Edits to a minibinder against ribosomal protein eS24

The target is small ribosomal subunit protein eS24 from the TACK group.

Target sequence: MQVKIESTKDNPLLKRKEVEFTIIQGPKDKTPQRLEVKKALAIEMQVSDDVVMVKRLQTKTGTNIAKGIANVYQSVAQAKIVEPEYICKRNSTPEKAKEEATA

Starting binder sequence: GRWERDFVRLVRRNLAFVRRLGGRYAEERQIFEDFLRLMRGGSERERRYFMDAYEEFMEIFLDRLLRRGRRDALRMLREFRRAMRRIMAQ

Modelled complex:
């Protein structure tokens, strides 16, 4: 998938970047999944995927294009303080959830 | 302006509440302290943006405290919403 950052706005109070993005996939690619988008954004912005919280992802019907917004935090601790719990859950990987359960 | 003064006063009251919650909320307390610092600088547009960010955070923070059984957070949330409506009407 190809990631395009459409805009970035710094929020120094909440210590995050507020990102608008577009996802462009190939004609045979499946619908982008939230966790795949999270990883792609992390690569594009050169940060750990743990600090990337995808808030909205909407695929344009009949296209290989999806648009969305994400918050990219300075740290995981900051994200857990600021981001609503349901967003954090939606952005959790199965591996991360398993590790937290056994730790 | 007057809304900034009233809003800074509100944030200081909220910070006092957070300080009474104890040391496990030190990271959240830092957000309140950072906000007070940021409000001393910047343009009116920047300070307005910080007020919107603060309102978002306070709603999330107080709701989290409520879900964790802190009943005093309900009164704080009601008071916060009332104060914000008053400030935003200016």
């Amino acid at each position: 998938m190809q990631v395009k950052i459409e805009s970035t706005k710094d929020n120094p109070l909440l210590k995050r970047k507020e990102v608008e993005f577009t996802i462009i996939q190939g004609p045979k690619d499946k619908t982008p999944q939230r966790l795949e988008v999270k990883k792609a954004l992390a690569i594009e912005m050169q940060v750990s995927d743990d600090v990337v919280m995808v808030k909205r992802l909407q695929t344009k019907t009949g296209t290989n294009i999806a648009k969305g917004i994400a918050n990219v935090y300075q740290s995981v601790a900051q994200a857990k303080i600021v981001e609503p719990e349901y967003i954090c859950k939606r952005n959790s990987t199965p591996e991360k959830a398993k590790e937290e359960a056994t730790a | 302006g007057r809304w900034e003064r009233d809003f800074v006063r509100l944030v200081r009251r909220n910070l006092a509440f957070v300080r009474r919650l104890g040391g496990r909320y030190a990271e959240e307390r830092q957000i309140f302290e950072d906000f007070l610092r940021l409000m001393r600088g910047g343009s009116e547009r920047e300070r307005r943006y910080f007020m919107d960010a603060y309102e978002e955070f306070m709603e999330i923070f107080l709701d989290r405290l409520l879900r964790r059984g802190r009943r005093d957070a309900l009164r704080m949330l009601r008071e916060f919403r009332r104060a914000m409506r008053r400030i935003m009407a200016q």

Every structure and outcome here is a computed prediction, and none has been tested by experiment.

Mutant 1. Q: Are the binder edits Glu27 to Ala and Ile60 to Val predicted to hurt binding? A: No, they are predicted to help greatly. On helix 2, Glu27 rests against target Ile81, which Ala only grazes. On helix 3, Val60 keeps Ile's contact with target Pro84. Binder Phe57 eases away from target Leu14, and binder Glu56 now sits near the like-charged target Glu83. These contacts do not explain so large a gain, and neither edit can be credited alone. This mutant becomes the working design.

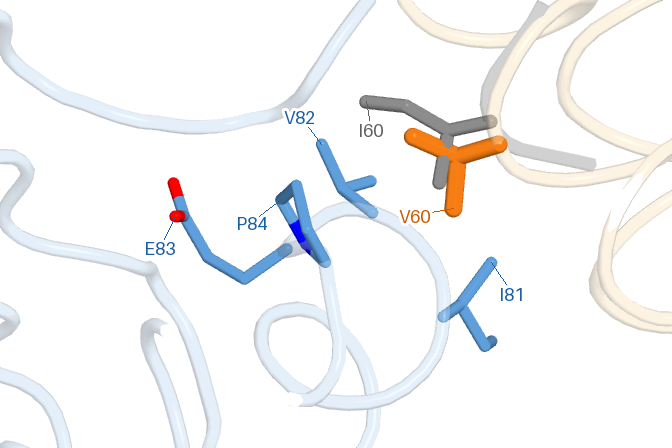
Binder Ile60 to Val beside target Ile81 through Pro84, with the old side chain gray, the new one orange and target residues blue. The close-ups each come from a single predicted structure, whose polar contacts are dashed; only those that persist from model to model count as bonds in the text.

Mutant 2. Q: Would the binder bind better or worse after Val60 to Trp and Arg64 to Ile? A: Far worse, the prediction says. In the working design, Val60 touches target Pro84, and Arg64 hydrogen-bonds to the backbone of target Lys80 and Ile81. The mutant cannot be placed reliably on the target. Ile cannot make those bonds and Trp may crowd the site, so either could be responsible.

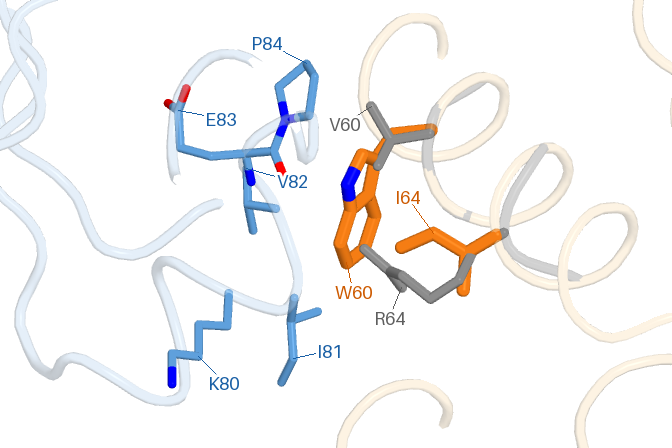
Binder Val60 to Trp and Arg64 to Ile, laid onto the working design's pose, with target Lys80 through Pro84.

Mutant 3. Q: How does Phe35 to Ile change affinity for the target? A: It is predicted to raise it. Both side chains reach from helix 2 to target Leu13, and binder Arg64 gains a hydrogen bond to the backbone of target Glu83. A smaller aliphatic group may let the binder settle more comfortably than the aromatic ring does. The edit joins the working design.

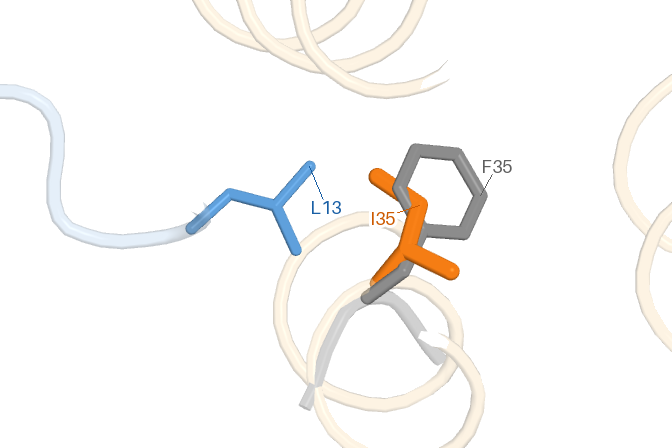
Binder Phe35 to Ile beside target Leu13.

Mutant 4. Q: What consequence does Arg64 to Lys have for binding? A: Essentially none is predicted. Arg hydrogen-bonds to the backbone of target Lys80, Ile81 and Glu83 and leans on Ile81, while Lys keeps the bonds to Lys80 and Glu83. Either long, positive side chain seems able to serve these backbone carbonyls. The working design keeps Arg.

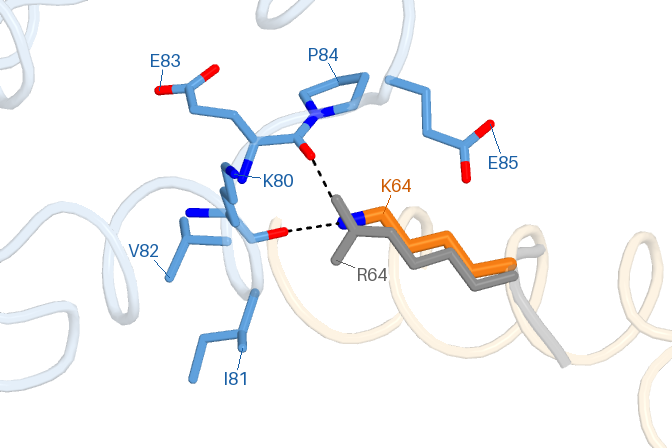
Binder Arg64 to Lys beside target Lys80 through Glu85.

Mutant 5. Q: Are Glu28 to Asn and Ala53 to Tyr expected to enhance or reduce affinity? A: They are expected to reduce it sharply. Beforehand, binder Glu28 lies against target Ile81 and binder Ala53 against target Leu14. Afterwards, no dependable binding arrangement emerges. Tyr may be too large for Ala's place on helix 3, though the edit at 28 could also contribute.

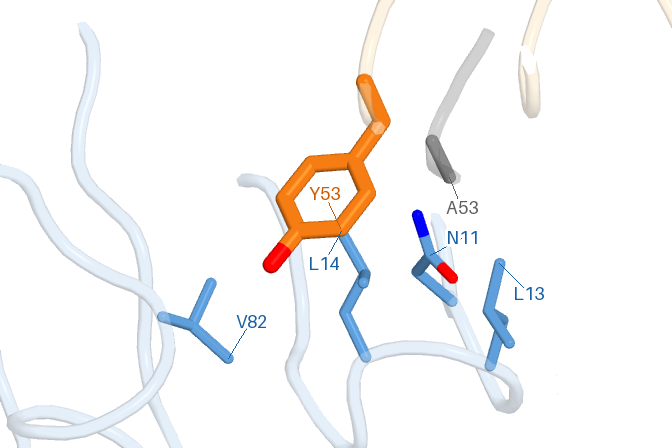
Binder Ala53 to Tyr with target Asn11, Leu13, Leu14 and Val82.

Mutant 6. Q: With Ala27 to Leu and Ile31 to Trp, is the binder stronger or weaker than the working design? A: Much weaker, as modelled. On helix 2, Ala27 skims target Ile81 and Ile31 sits against target Leu13. With both enlarged, the binder's position becomes uncertain. Crowding is a plausible cause, but it cannot be pinned on one edit.

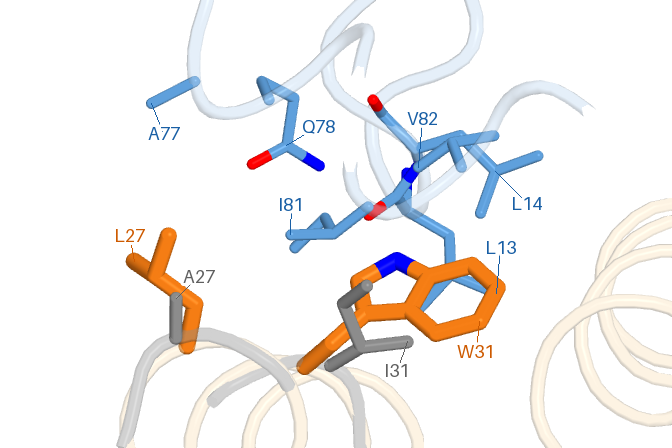
Binder Ala27 to Leu and Ile31 to Trp, laid onto the working design's pose, near target Leu13, Leu14, Gln78 and Ile81.

Mutant 7. Q: Do Gln30 to Arg and Ala53 to Ser hurt binding? A: No, predicted binding is essentially unchanged. Gln30 only brushes target Lys15, and Arg finds no lasting partner. Ser53 preserves the contact with target Leu14 and adds a hydrogen bond to target Asn11. A small polar residue apparently fits here, though the new bond brings no evident gain. Neither edit is kept.

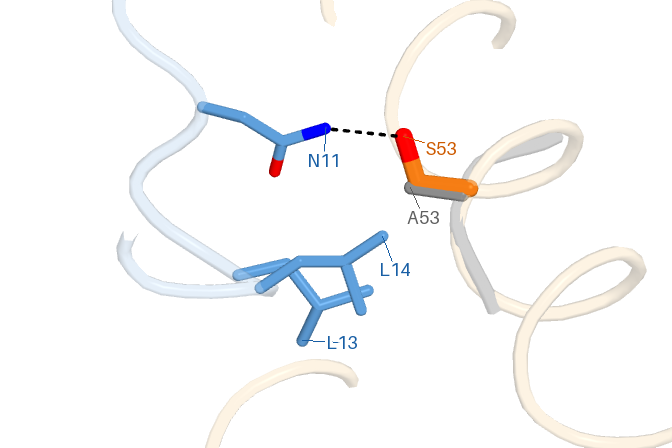
Binder Ala53 to Ser with target Asn11, Leu13 and Leu14.

Mutant 8. Q: Would the binder bind better or worse after Leu38 to Pro and Arg64 to Glu? A: Much worse, by prediction. Pro38 loses Leu's contact with target Leu13 and may distort helix 2, although binder Phe50 now reaches that target leucine. Glu64 gives up the backbone hydrogen bonds and puts a negative charge near target Glu85. Both edits could be costly.

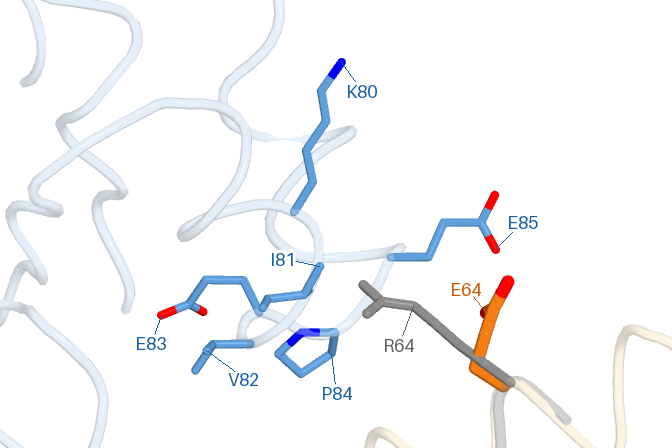
Binder Arg64 to Glu beside target Lys80 through Glu85.

Mutant 9. Q: How do Leu38 to Val and Arg64 to Asn change affinity? A: They lower the predicted affinity a great deal. Val38 no longer holds target Leu13, and Asn64 trades the backbone bonds for a faint touch on target Glu85. Binder Phe50 and Ala53 pick up target Leu13, while binder Tyr49 swaps its bond to target Glu18 for one to the backbone of target Asp10. Both new side chains may simply be too short.

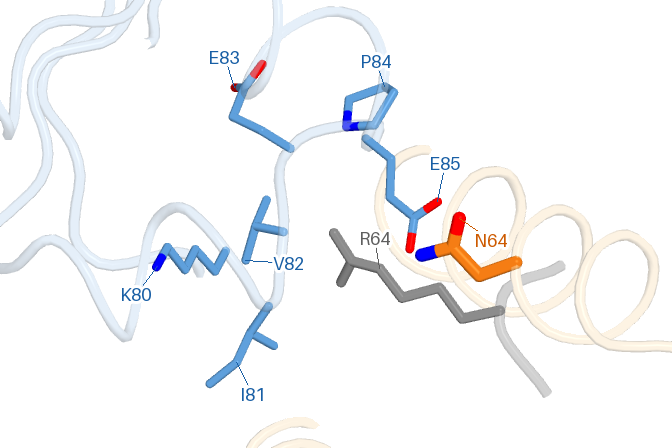
Binder Arg64 to Asn beside target Lys80 through Glu85.

Mutant 10. Q: What consequence do Ile31 to Val and Ile35 to Leu have for binding? A: None to speak of in the prediction. Both positions still meet target Leu13, and binder Ala27 settles against target Ile81. This hydrophobic patch seems to tolerate modest changes in aliphatic shape. The working design keeps both isoleucines.

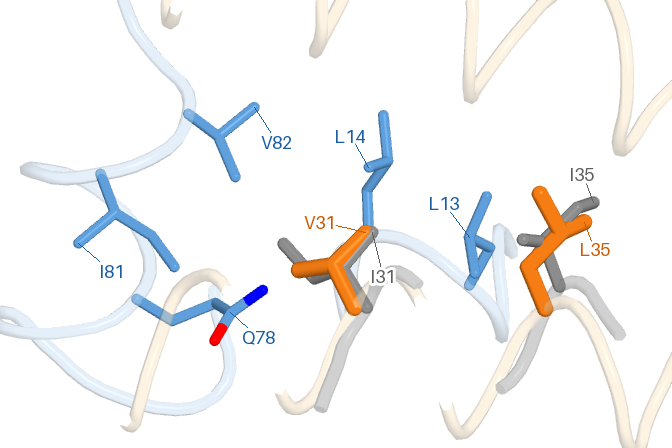
Binder Ile31 to Val and Ile35 to Leu with target Leu13, Leu14, Gln78, Ile81 and Val82.

Mutant 11. Q: Are Ile35 to Ala and Arg64 to Lys expected to enhance or reduce affinity? A: They are expected to do neither. Ala35 hardly reaches target Leu13, but binder Ala53 gains a contact with it, and Lys64 retains the backbone bonds to target Lys80, Ile81 and Glu83. This suggests that mutant 3 owes more to removing Phe than to installing Ile. Neither edit is carried forward.

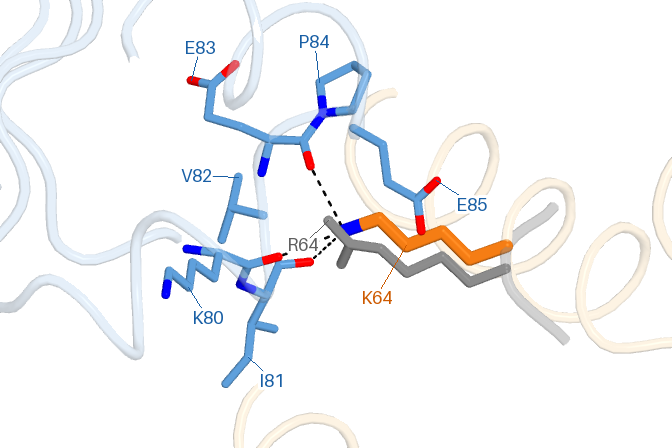
Binder Arg64 to Lys with target Lys80 through Glu85.

Mutant 12. Q: Which better describes the Glu56 to Asp mutant, a stronger binder than the working design or a weaker one? A: A weaker one, as computed. Glu56, on helix 3, forms a salt bridge with target Arg16 despite lying near target Glu83. Asp has the same charge but makes no stable contact, presumably because it is one methylene shorter.

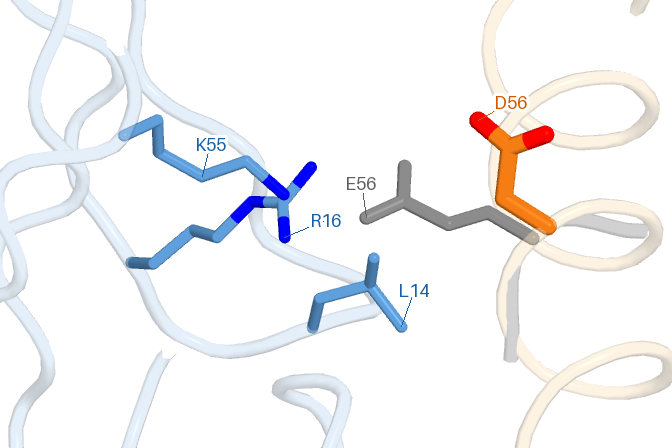
Binder Glu56 to Asp with target Leu14, Arg16 and Lys55.

Mutant 13. Q: Do Asp52 to Asn and Leu74 to Arg hurt binding? A: No, modelled binding stays about the same. Neither position 52 on helix 3 nor position 74 on helix 4 engages the target consistently, before or after, which probably explains the indifference. The edits are not kept.

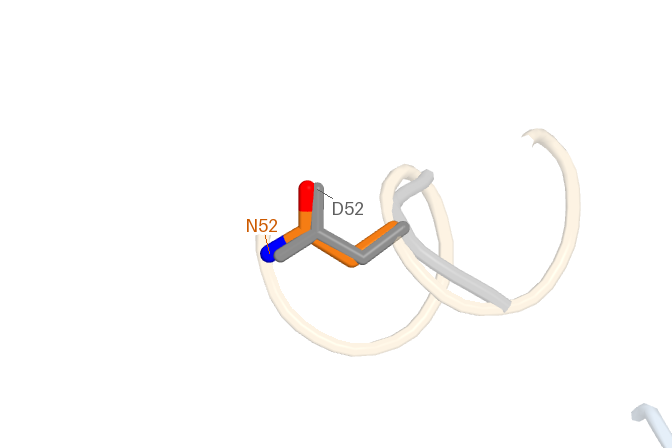
Binder Asp52 to Asn, with no target residue near enough to draw.

Mutant 14. Q: Would the binder bind better or worse after Phe50 to Leu and Phe57 to Ile? A: It is predicted to bind far worse. Phe50 rests on target Pro12, whereas Leu only grazes target Leu13. Ile57 meets target Leu14 and Val82 more fully than Phe does, and binder Ala27 and Val60 also gain contacts. However, binder Leu38 loses target Leu13, and binder Tyr49 loses target Lys9 and Glu18. One or both rings may help seat the binder along this stretch.

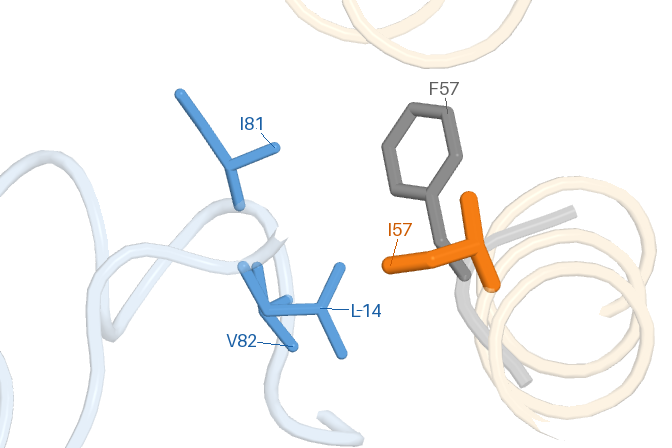
Binder Phe57 to Ile with target Leu14, Ile81 and Val82.

Mutant 15. Q: How do Asp34 to Glu and Glu56 to Trp change affinity? A: Predicted affinity falls steeply. Two salt bridges disappear, from binder Asp34 to target Lys15 and from binder Glu56 to target Arg16. Glu34 lies against target Leu13 instead, and Trp56 spreads across target Leu14, Arg16 and Val82 through Pro84. The added packing apparently cannot replace the charge pairs, though each edit's share is unknown.

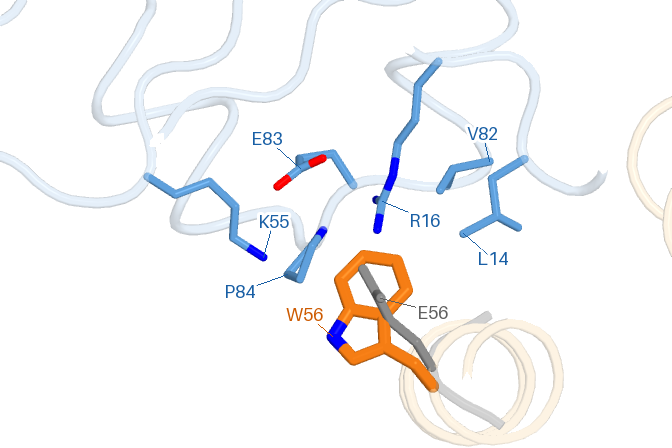
Binder Glu56 to Trp with target Leu14, Arg16, Lys55 and Val82 through Pro84.

Mutant 16. Q: What consequence does Glu56 to Leu have for binding? A: Predicted binding becomes weaker. Leu removes the like-charge pairing with target Glu83, but it also forfeits the salt bridge to target Arg16 and finds no lasting contact. Taken with Asp, this suggests that the position needs both negative charge and reach.

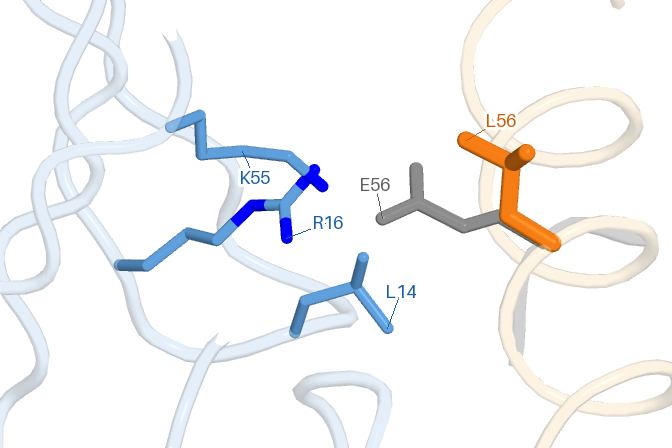
Binder Glu56 to Leu with target Leu14, Arg16 and Lys55.

Mutant 17. Q: Is Tyr49 to Phe expected to enhance or reduce affinity? A: Neither is expected. The ring on helix 3 still lies against target Lys9 and Asn11, while the hydrogen bonds to target Asn11 and Glu18 vanish. Those bonds seem to add little, perhaps because water can replace them. Tyr stays in the working design.

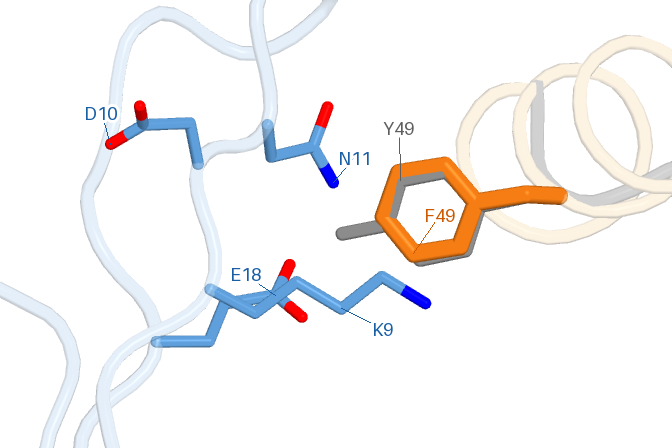
Binder Tyr49 to Phe with target Lys9, Asp10, Asn11 and Glu18.

Mutant 18. Q: Is the Tyr49 to Gln mutant a stronger or weaker binder than the working design? A: Neither, as it is predicted to bind about equally. Gln loses Tyr's hydrogen bonds and only skims target Lys9, while binder Ala53 gains a contact with target Leu13. Even the ring appears dispensable. The working design is unchanged.

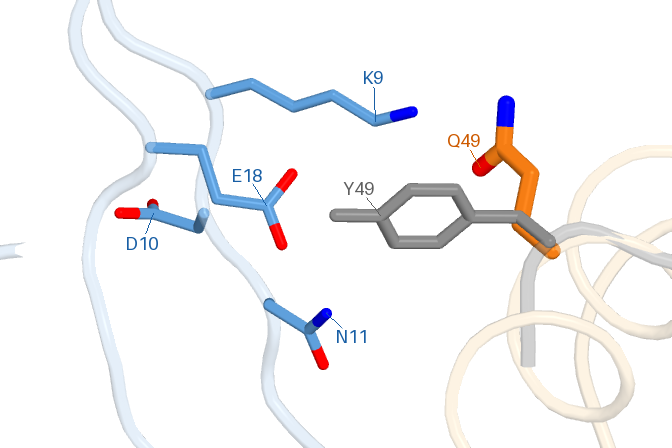
Binder Tyr49 to Gln with target Lys9, Asp10, Asn11 and Glu18.

The best design overall is mutant 3, which carries Glu27 to Ala, Phe35 to Ile and Ile60 to Val. Its interface is modelled with confidence, and it is predicted to bind far better than the starting design.

Final binder sequence: GRWERDFVRLVRRNLAFVRRLGGRYAAERQIFEDILRLMRGGSERERRYFMDAYEEFMEVFLDRLLRRGRRDALRMLREFRRAMRRIMAQ

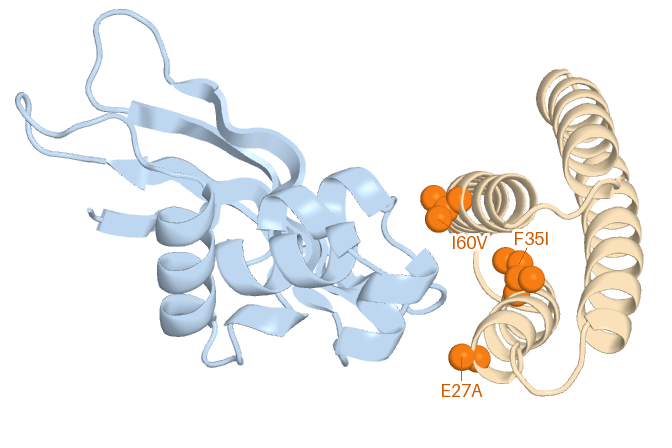
The final complex, with the target pale blue, the binder pale orange and side chains that differ from the start as orange spheres.

What does this target want from a binder? The predictions favor hydrophobic cover for the target's Pro12, Leu13 and Leu14 loop, supplied by binder Ile31, Ile35, Leu38, Phe50 and Ala53. Position 35 does better with an aliphatic side chain than with Phe, and position 53 accepts small residues, Ala or Ser. Near target Ile81 and Pro84, binder Ala27 and Val60 are favored as a pair, with Glu28 also touching that isoleucine.

Around this core, the predictions favor charged side chains of suitable length: Glu at binder position 56 for target Arg16, and Arg or Lys at 64 for the target backbone from Lys80 to Glu83. Binder Asp34, which pairs with target Lys15, is worth keeping, as are Leu38, Phe50 and Phe57, though the evidence for each comes from paired edits. Binder positions 30, 49, 52 and 74 tolerate the replacements tried.

The predictions argue against shortening or neutralizing Glu56. With the same caution about paired edits, they also disfavor bulky aromatics at binder positions 31, 53 and 60, Pro or Val at 38, and short, hydrophobic or acidic residues at 64.